# Mutating a minibinder against a Rhodococcus cupin

The target was the Cupin 2 conserved barrel domain-containing protein from Rhodococcus.

Target sequence: MRREIGVRMKLVMVGVDEKGRSFVRSESSLSVDEPHTLWFGGVPSIRSALARLDPGAALSGIEPEAGDIRWRLAVVEAGAVASLPEMEDAFDDDGMHYTRTADFDFVVAGEVVCRLDTADIELAAGDAIVLPAARHAWIAGEVGARILCFMVRPHD

Starting minibinder: NNRPFMFVRIGKIDPLTGYRKLVFFLFYKGKLYSARIIVNEDGDIVDFKMRGNGNFYESLEEAREAAKKDPDLKDALDMILKRKPEVVEELRQ

Co-folded model of the target and the binder:
């Protein structure tokens, strides 16, 4: 049986109109027990980048495009290794992979091991890890985990 | 917490060799152990690699040698090796 943590997060996307006035573009209530793309795209300017994104847009690939940011809520199920089935070649048998990004990851809920080449790092709710194009895997035991992943890919 | 928790990722059969990868993950005594075991059609081990607590073992012989000096590693290895034939038998169904 899939285990749910049962927490919801509110995501508010604010816009700025042509006169410089702020407004609420969208508001979403998201279950932390489902994966979500919270934001993705380029940042040619803060206002224009935010205007074209919709929370929950489908995830594409293992990393953002050069010059882009991706901010997503990831789900690692209990007794599982995080992977992307459509990108199997990017992951080894242990789930080890890397992206050409700086990743600022925060565990919202649960417990997970971030496996590195030289160490296994135990993380729980409230813990954070920064991964600078580093090989790693997400491996969850009995509890599973929900991770906010903020990825920044520099220009090539 | 001494209660072990194990799961296995079952790979696809390699169409060229008939071999299958099995990757075991074991949480035991606050540590994560894993083993990649490649089995042939008869379930015999063709390749074995193991990882635990920051150490790598490139073969079953190497893991067994290290386990002589590390009781937790020995327990982990024994649990994985006990589980492997059960998984192989389940896959034959």
């Amino acid at each position: 049986m899939r285990r749910e943590i049962g927490v919801r997060m509110k995501l508010v996307m604010v816009g700025v109109d042509e006169k410089g006035r702020s407004f609420v573009r969208s508001e979403s209530s998201l279950s932390v027990d489902e994966p979500h793309t919270l934001w993705f795209g380029g940042v040619p300017s803060i206002r224009s980048a935010l205007a074209r994104l919709d929370p929950g847009a489908a995830l594409s690939g293992i990393e953002p495009e050069a010059g882009d940011i991706r901010w997503r809520l990831a789900v690692v199920e209990a007794g599982a290794v995080a992977s992307l089935p459509e990108m199997e070649d990017a992951f080894d048998d242990d789930g080890m992979h890397y992206t050409r990004t700086a990743d600022f990851d925060f565990v919202v809920a649960g417990e997970v091991v971030c496996r590195l080449d030289t160490a296994d790092i135990e993380l729980a709710a409230g813990d954070a890890i920064v991964l600078p194009a580093a090989r790693h895997a997400w491996i969850a035991g009995e509890v599973g985990a929900r991770i906010l992943c903020f990825m920044v890919r520099p220009h090539d | 917490n001494n209660r072990p928790f194990m799961f296995v990722r079952i790979g696809k059969i390699d169409p060229l060799t008939g071999y299958r990868k099995l990757v075991f993950f074991l949480f035991y005594k606050g540590k994560l152990y894993s083993a990649r075991i490649i089995v042939n059609e008869d379930g015999d081990i063709v390749d074995f690699k193991m990882r635990g607590n920051g150490n790598f073992y490139e073969s079953l012989e190497e893991a067994r040698e290290a386990a002589k000096k590390d009781p937790d590693l020995k327990d982990a290895l024994d649990m994985i090796l006990k589980r492997k034939p059960e998984v192989v038998e389940e896959l034959r169904q």

All structures and binding effects described here were predicted by computation, and none was measured.

## The binder's sheet and its neighboring loops

Step 1 made N53G and F56Q in the binder, and predicted affinity increased. Loop position 53 had no stable target contact with either residue. On strand 5, F56 had only grazed target D117, whereas Q56 hydrogen-bonded to its backbone. A polar amide may have suited that acidic loop better than a ring, though the mutations were not tested separately. Both entered the working design.

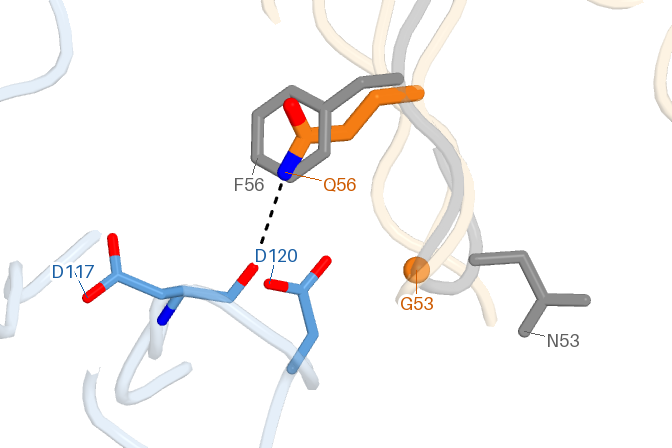
F56Q and N53G near target D117 and D120, with old side chains in gray, new ones in orange and target residues in blue. Throughout, dashed lines are the polar contacts of just the one model drawn; a bond that most other predictions lack is treated as absent in the text.

Step 2 combined F27T with K31R and gave a far poorer predicted binder. F27, on strand 2, had covered target V113, I139, A140 and G141, and the small, polar threonine made no lasting contact. Position 31 only brushed target E122 as either lysine or arginine, so uncovering the hydrophobic patch was the likelier cause. Neither mutation was kept.

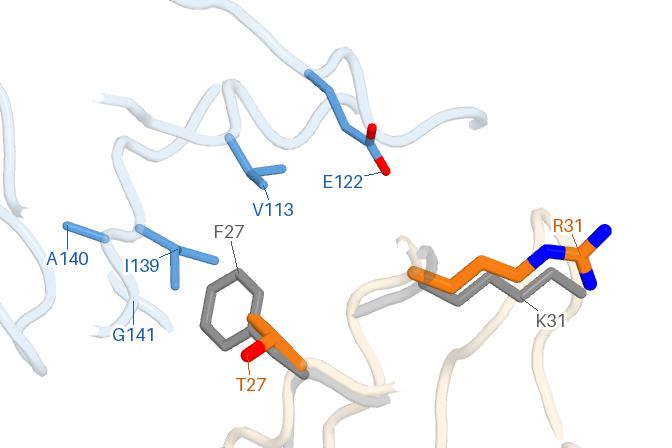
F27T and K31R with target V113, E122, I139, A140 and G141.

In step 3, R9A with R36E was predicted to be damaging, and the pair was dropped. On strand 1, R9 had rested against target V81 and hydrogen-bonded to the D93 backbone, which alanine could not do. R36 had no stable contact in this working design, but E36 put a negative charge near target D94. Binder K21 also lost its salt bridge to D93, although V23 gained contact with D94. Making the binder less positive beside an acidic loop probably hurt.

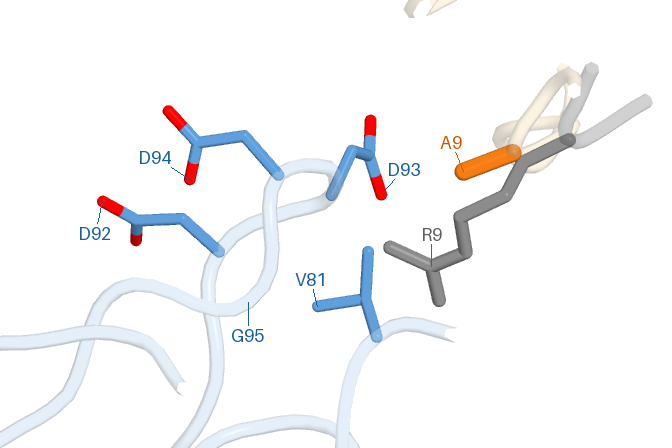
R9A with target V81 and the loop from D92 to G95.

Step 4, S34T plus G52Q, was superior by the score. On strand 3, threonine preserved the serine's hydrogen bond to target R115 and added packing against it, plausibly through its extra methyl group. Q52 only skimmed target D120, but the neighboring G53 gained a backbone hydrogen bond to that residue. These gains apparently outweighed the loss of the L32 contact with R115 and the Q56 bond to D117. Both mutations were carried forward.

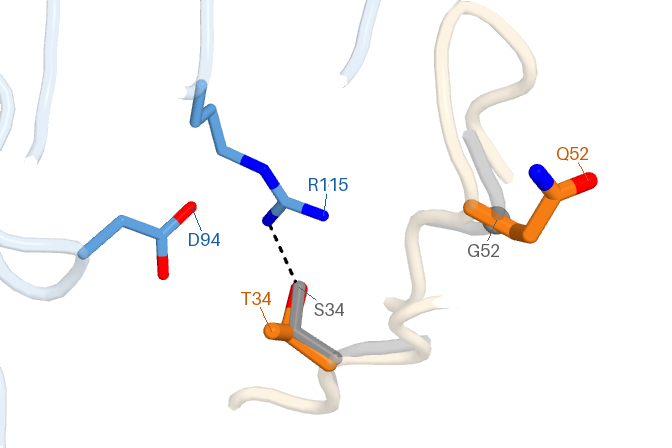
S34T and G52Q with target D94 and R115.

## Around target R115 and D120

Step 5 introduced R9L and R51M, and predicted affinity decreased sharply. R51, on strand 4, had lain against target R115 and D117, hydrogen-bonded to the L116 backbone and formed a salt bridge with D120. Methionine retained only the R115 contact, while L9 still touched V81 but lost the bond to D93. Both hydrophobic replacements gave up polar interactions, which seemed to matter more than relieving the like-charge pairing of R51 and R115. The working design stayed unchanged.

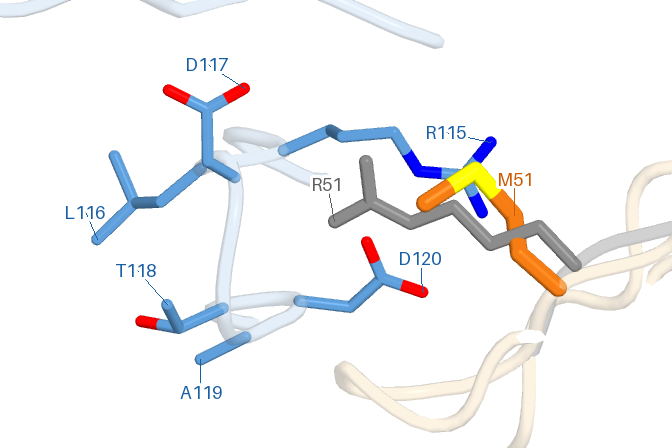
R51M beside the target stretch from R115 to D120.

With L32I and R51Y, step 6 was expected to be a much weaker binder and was set aside. L32, on strand 3, had spanned target V113 and I139, but the β-branched isoleucine reached only V113. Tyrosine made none of the arginine's contacts and merely grazed target D94. Binder F27 also lost V113, T34 its packing against R115, and G53 its bond to D120, suggesting that the disturbance had spread.

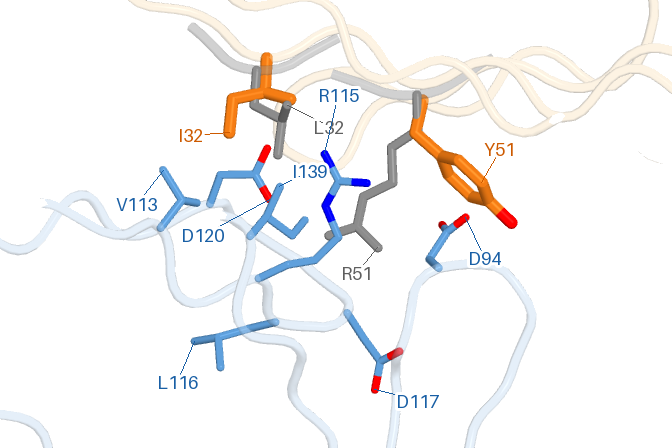
R51Y and L32I with target D94, V113, R115, D120 and I139.

## The aromatic patch and its polar rim

Step 7 paired F7H with F25L and was far inferior by the score. F7, on strand 1, had covered target G79, A80, V81 and I139. Histidine hydrogen-bonded to the G79 backbone but lost the rest. F25, on strand 2, had reached target V81, D94 and I139, whereas leucine held only V81. Binder R9 and K21 also loosened their hold on D93. The new bond was apparently poor compensation for the lost nonpolar coverage, and both phenylalanines stayed.

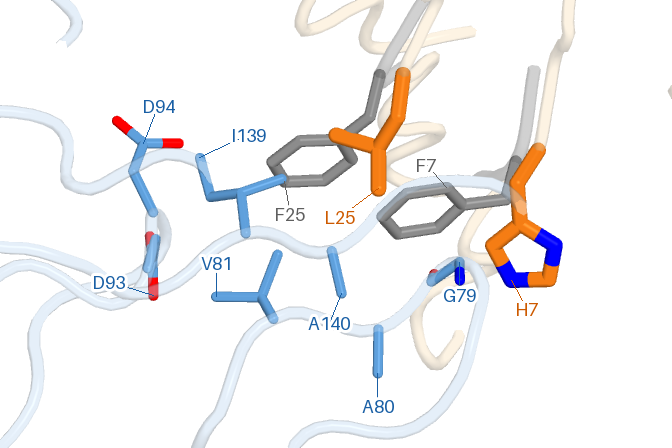
F7H and F25L with target G79, A80, V81, D94 and I139.

For F7W and R51N in step 8, predicted affinity fell steeply, so neither was adopted. Tryptophan bonded to the target G79 backbone and kept most of the old packing, but both it and binder R9 lost V81. The short N51 hydrogen-bonded to target R115 without reaching L116, D117 or D120. Binder L32 gained contact with R115, while G53 lost its bond to D120. Either site could have accounted for the decline.

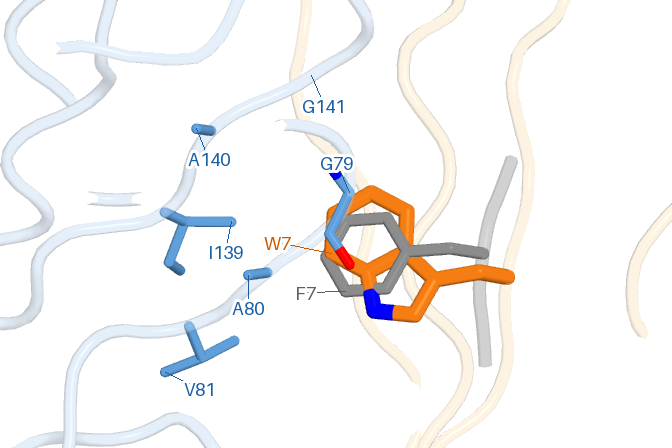
F7W with target G79, A80, V81 and I139.

Step 9 tried R36K and R51E, which made a poorer predicted binder. R36, on strand 3, by now formed a salt bridge with target D93, and lysine shifted it to D94. E51 lay against target R115 but gave up the L116, D117 and D120 interactions and sat near the like-charged D94. Binder L32 again engaged R115. The pair was rejected, although this charge reversal cost less than the preceding steps involving position 51, a difference the contacts did not clearly explain.

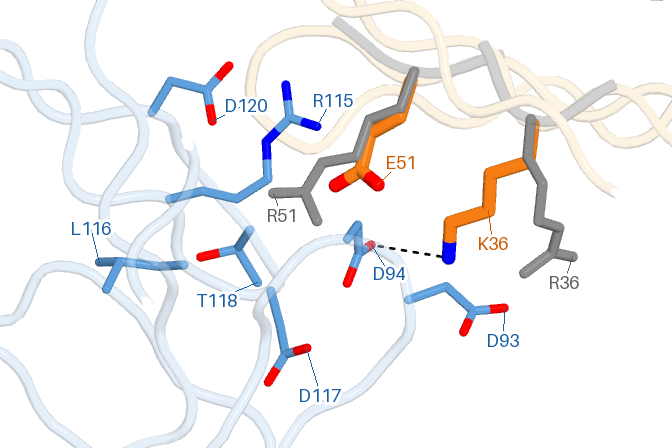
R51E and R36K with target D93, D94, R115, D117 and D120.

The L32F and R51K mutations of step 10 were predicted to be highly damaging and were discarded. F32 kept target V113 and I139 and added R115 and D120. K51 remained near the positive R115 but lost the arginine's packing, backbone bond and salt bridge. Charge alone therefore seemed insufficient, perhaps because the site needed the longer reach and multiple hydrogen-bond donors of arginine. Crowding by F32 could also have contributed.

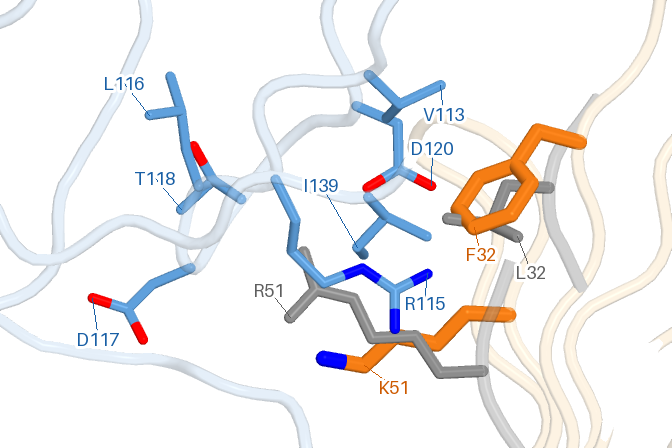
R51K and L32F with target V113, R115, L116, D117, D120 and I139.

In step 11, F5L with F7I gave a much poorer predicted binder. F5, on strand 1, had lain across target G79, G141 and E142, and leucine lost G79. I7 retained only G79. New backbone hydrogen bonds from binder L32 to target R115 and from G54 to T118 did not offset this. Glycines leave the backbone exposed, and flat rings probably covered that surface better than branched side chains did. Both rings were retained.

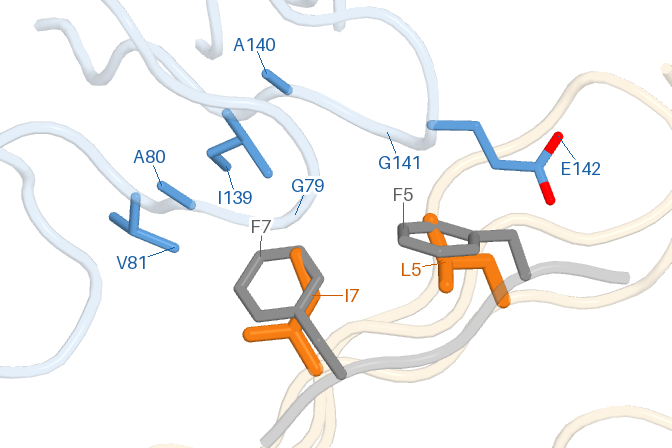
F7I and F5L with target G79, A80, V81, I139, G141 and E142.

Step 12, F7Y with F25W, was inferior by the score and went no further. Tyrosine stayed against target G79 and A80 and hydrogen-bonded to the A80 and A140 backbones, but left V81 and I139. W25 kept V81 and I139 while losing D94, and binder R9 lost V81. The penalty was milder than for F7H with F25L, possibly because both positions still had large rings, though the W7 step had shown that one such ring was no guarantee.

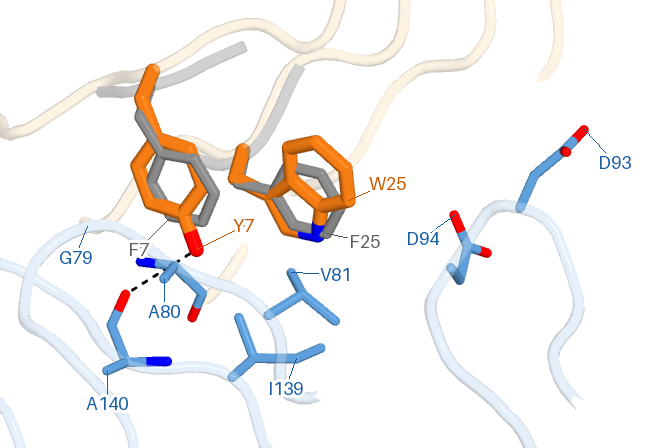
F7Y and F25W with target G79, A80, V81, D94, I139 and A140.

## Binder strands 2 and 3

Step 13 made L32G and T34W, and predicted affinity decreased greatly. Glycine left target V113 and I139, making a backbone hydrogen bond to E122 instead. W34 leaned on target R115 but lost the threonine's hydrogen bond. Binder R51 and Q52 gained contacts nearby, while G53 lost its bond to D120 and K21 its packing against D93. Bulk at position 34 apparently could not replace the leucine and the hydroxyl, and the mutations were abandoned.

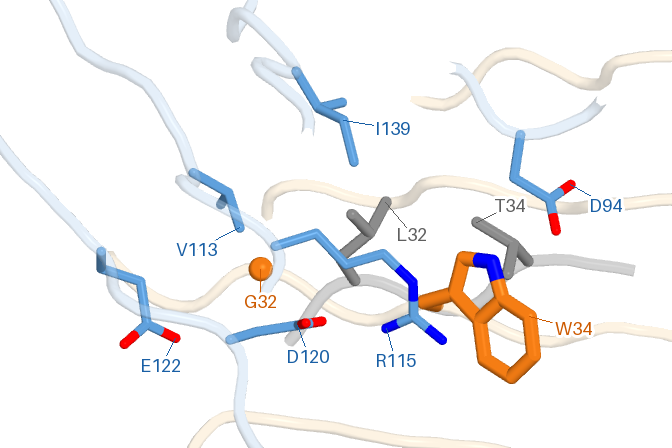
L32G and T34W with target V113, R115, D120, E122 and I139.

The step 14 variant, F27M with L32Q, was expected to be a far weaker binder and was not kept. The original residues had jointly covered target V113 and I139. The new complex could not be modelled reliably, so no contacts could be assigned to either replacement. Putting a flexible chain and a polar amide over that hydrophobic patch was a plausible but unconfirmed cause.

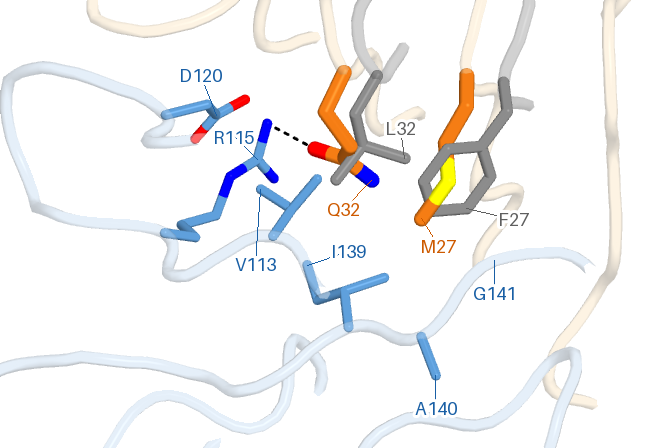
F27M and L32Q with target V113, I139, A140 and G141.

## The target's acidic loops

Step 15 brought in R9E and F25M, a combination predicted to be severely damaging. E9 still touched target V81, but its carboxylate could not donate the hydrogen bond to the D93 backbone. M25 only grazed V81 and lost D94 and I139, and binder F7 also came away from I139. Weaker packing and an acid beside an acidic loop may both have contributed. The working design was left as it was.

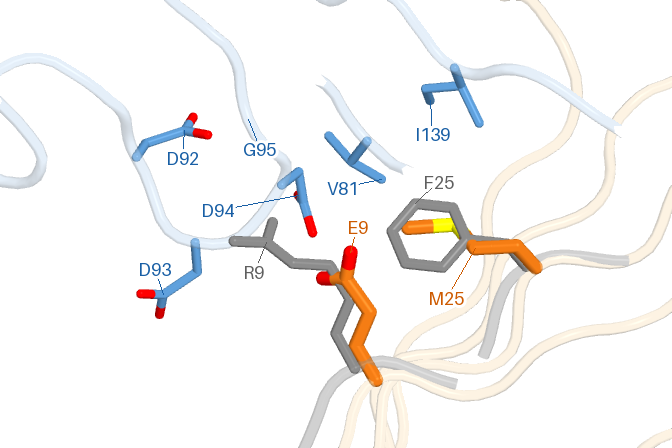
R9E and F25M with target V81, D92, D93, D94 and I139.

In step 16, N1S with R9K was predicted to be advantageous, and both joined the working design. Position 1 had no lasting target contact before or after. K9 gave up target V81 but preserved the positive charge and the D93 backbone bond, which alanine, leucine and glutamate had all lost. That suggested why lysine was acceptable, but the contacts did not explain the improvement.

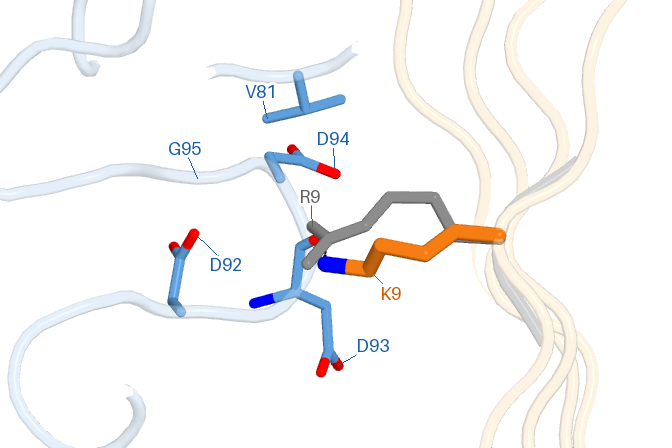
R9K with target V81, D92, D93 and D94.

Step 17, G54S plus Q56V, scored as far inferior and was rejected. In the binder loop, G54 had lightly brushed target T118 and A119, and serine settled against T118. Valine lost the glutamine's faint contact with target D117. Such small changes did not explain so large a drop, although the loop may have needed glycine's backbone freedom.

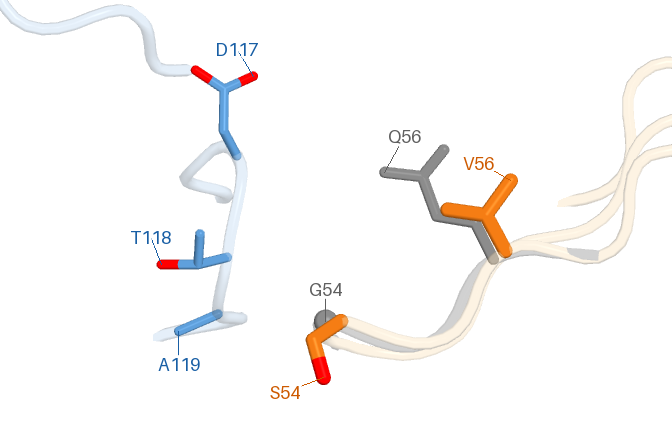
G54S and Q56V with target D117, T118 and A119.

## What the predictions favored

The best design came from step 16 and carried N1S, R9K, S34T, G52Q, N53G and F56Q. It was a far better predicted binder than the start, with a confidently modelled interface.

Final sequence: SNRPFMFVKIGKIDPLTGYRKLVFFLFYKGKLYTARIIVNEDGDIVDFKMRQGGNQYESLEEAREAAKKDPDLKDALDMILKRKPEVVEELRQ

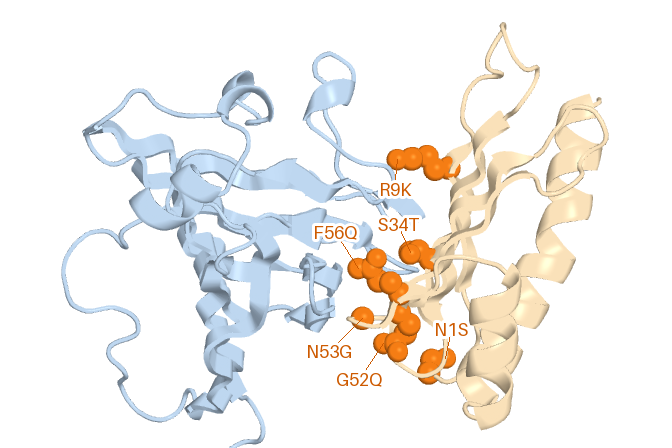
The whole final complex, with the target in pale blue, the binder in pale orange and side chains that differ from the start as orange spheres.

Because mutations came in pairs, preferences at single positions remained inferences. The predictions favored phenylalanine at binder positions 5, 7, 25 and 27, with leucine at 32, covering the target surface formed by G79 to V81, V113 and I139 to G141.

Around that patch, they favored positive residues facing target D93: K9 for its backbone, and K21 and R36 for salt bridges. Near target R115 and D120, they favored a small hydroxyl side chain at 34, best as threonine, and arginine at 51, linking the L116 and D117 backbones with D120. Glycine at 53 and 54 and glutamine at 56 accompanied the best results.

The predictions argued against acids near target D93 and D94, against replacing R51 even with lysine, and against changing the size or shape of the central hydrophobic residues, even in exchange for a new hydrogen bond.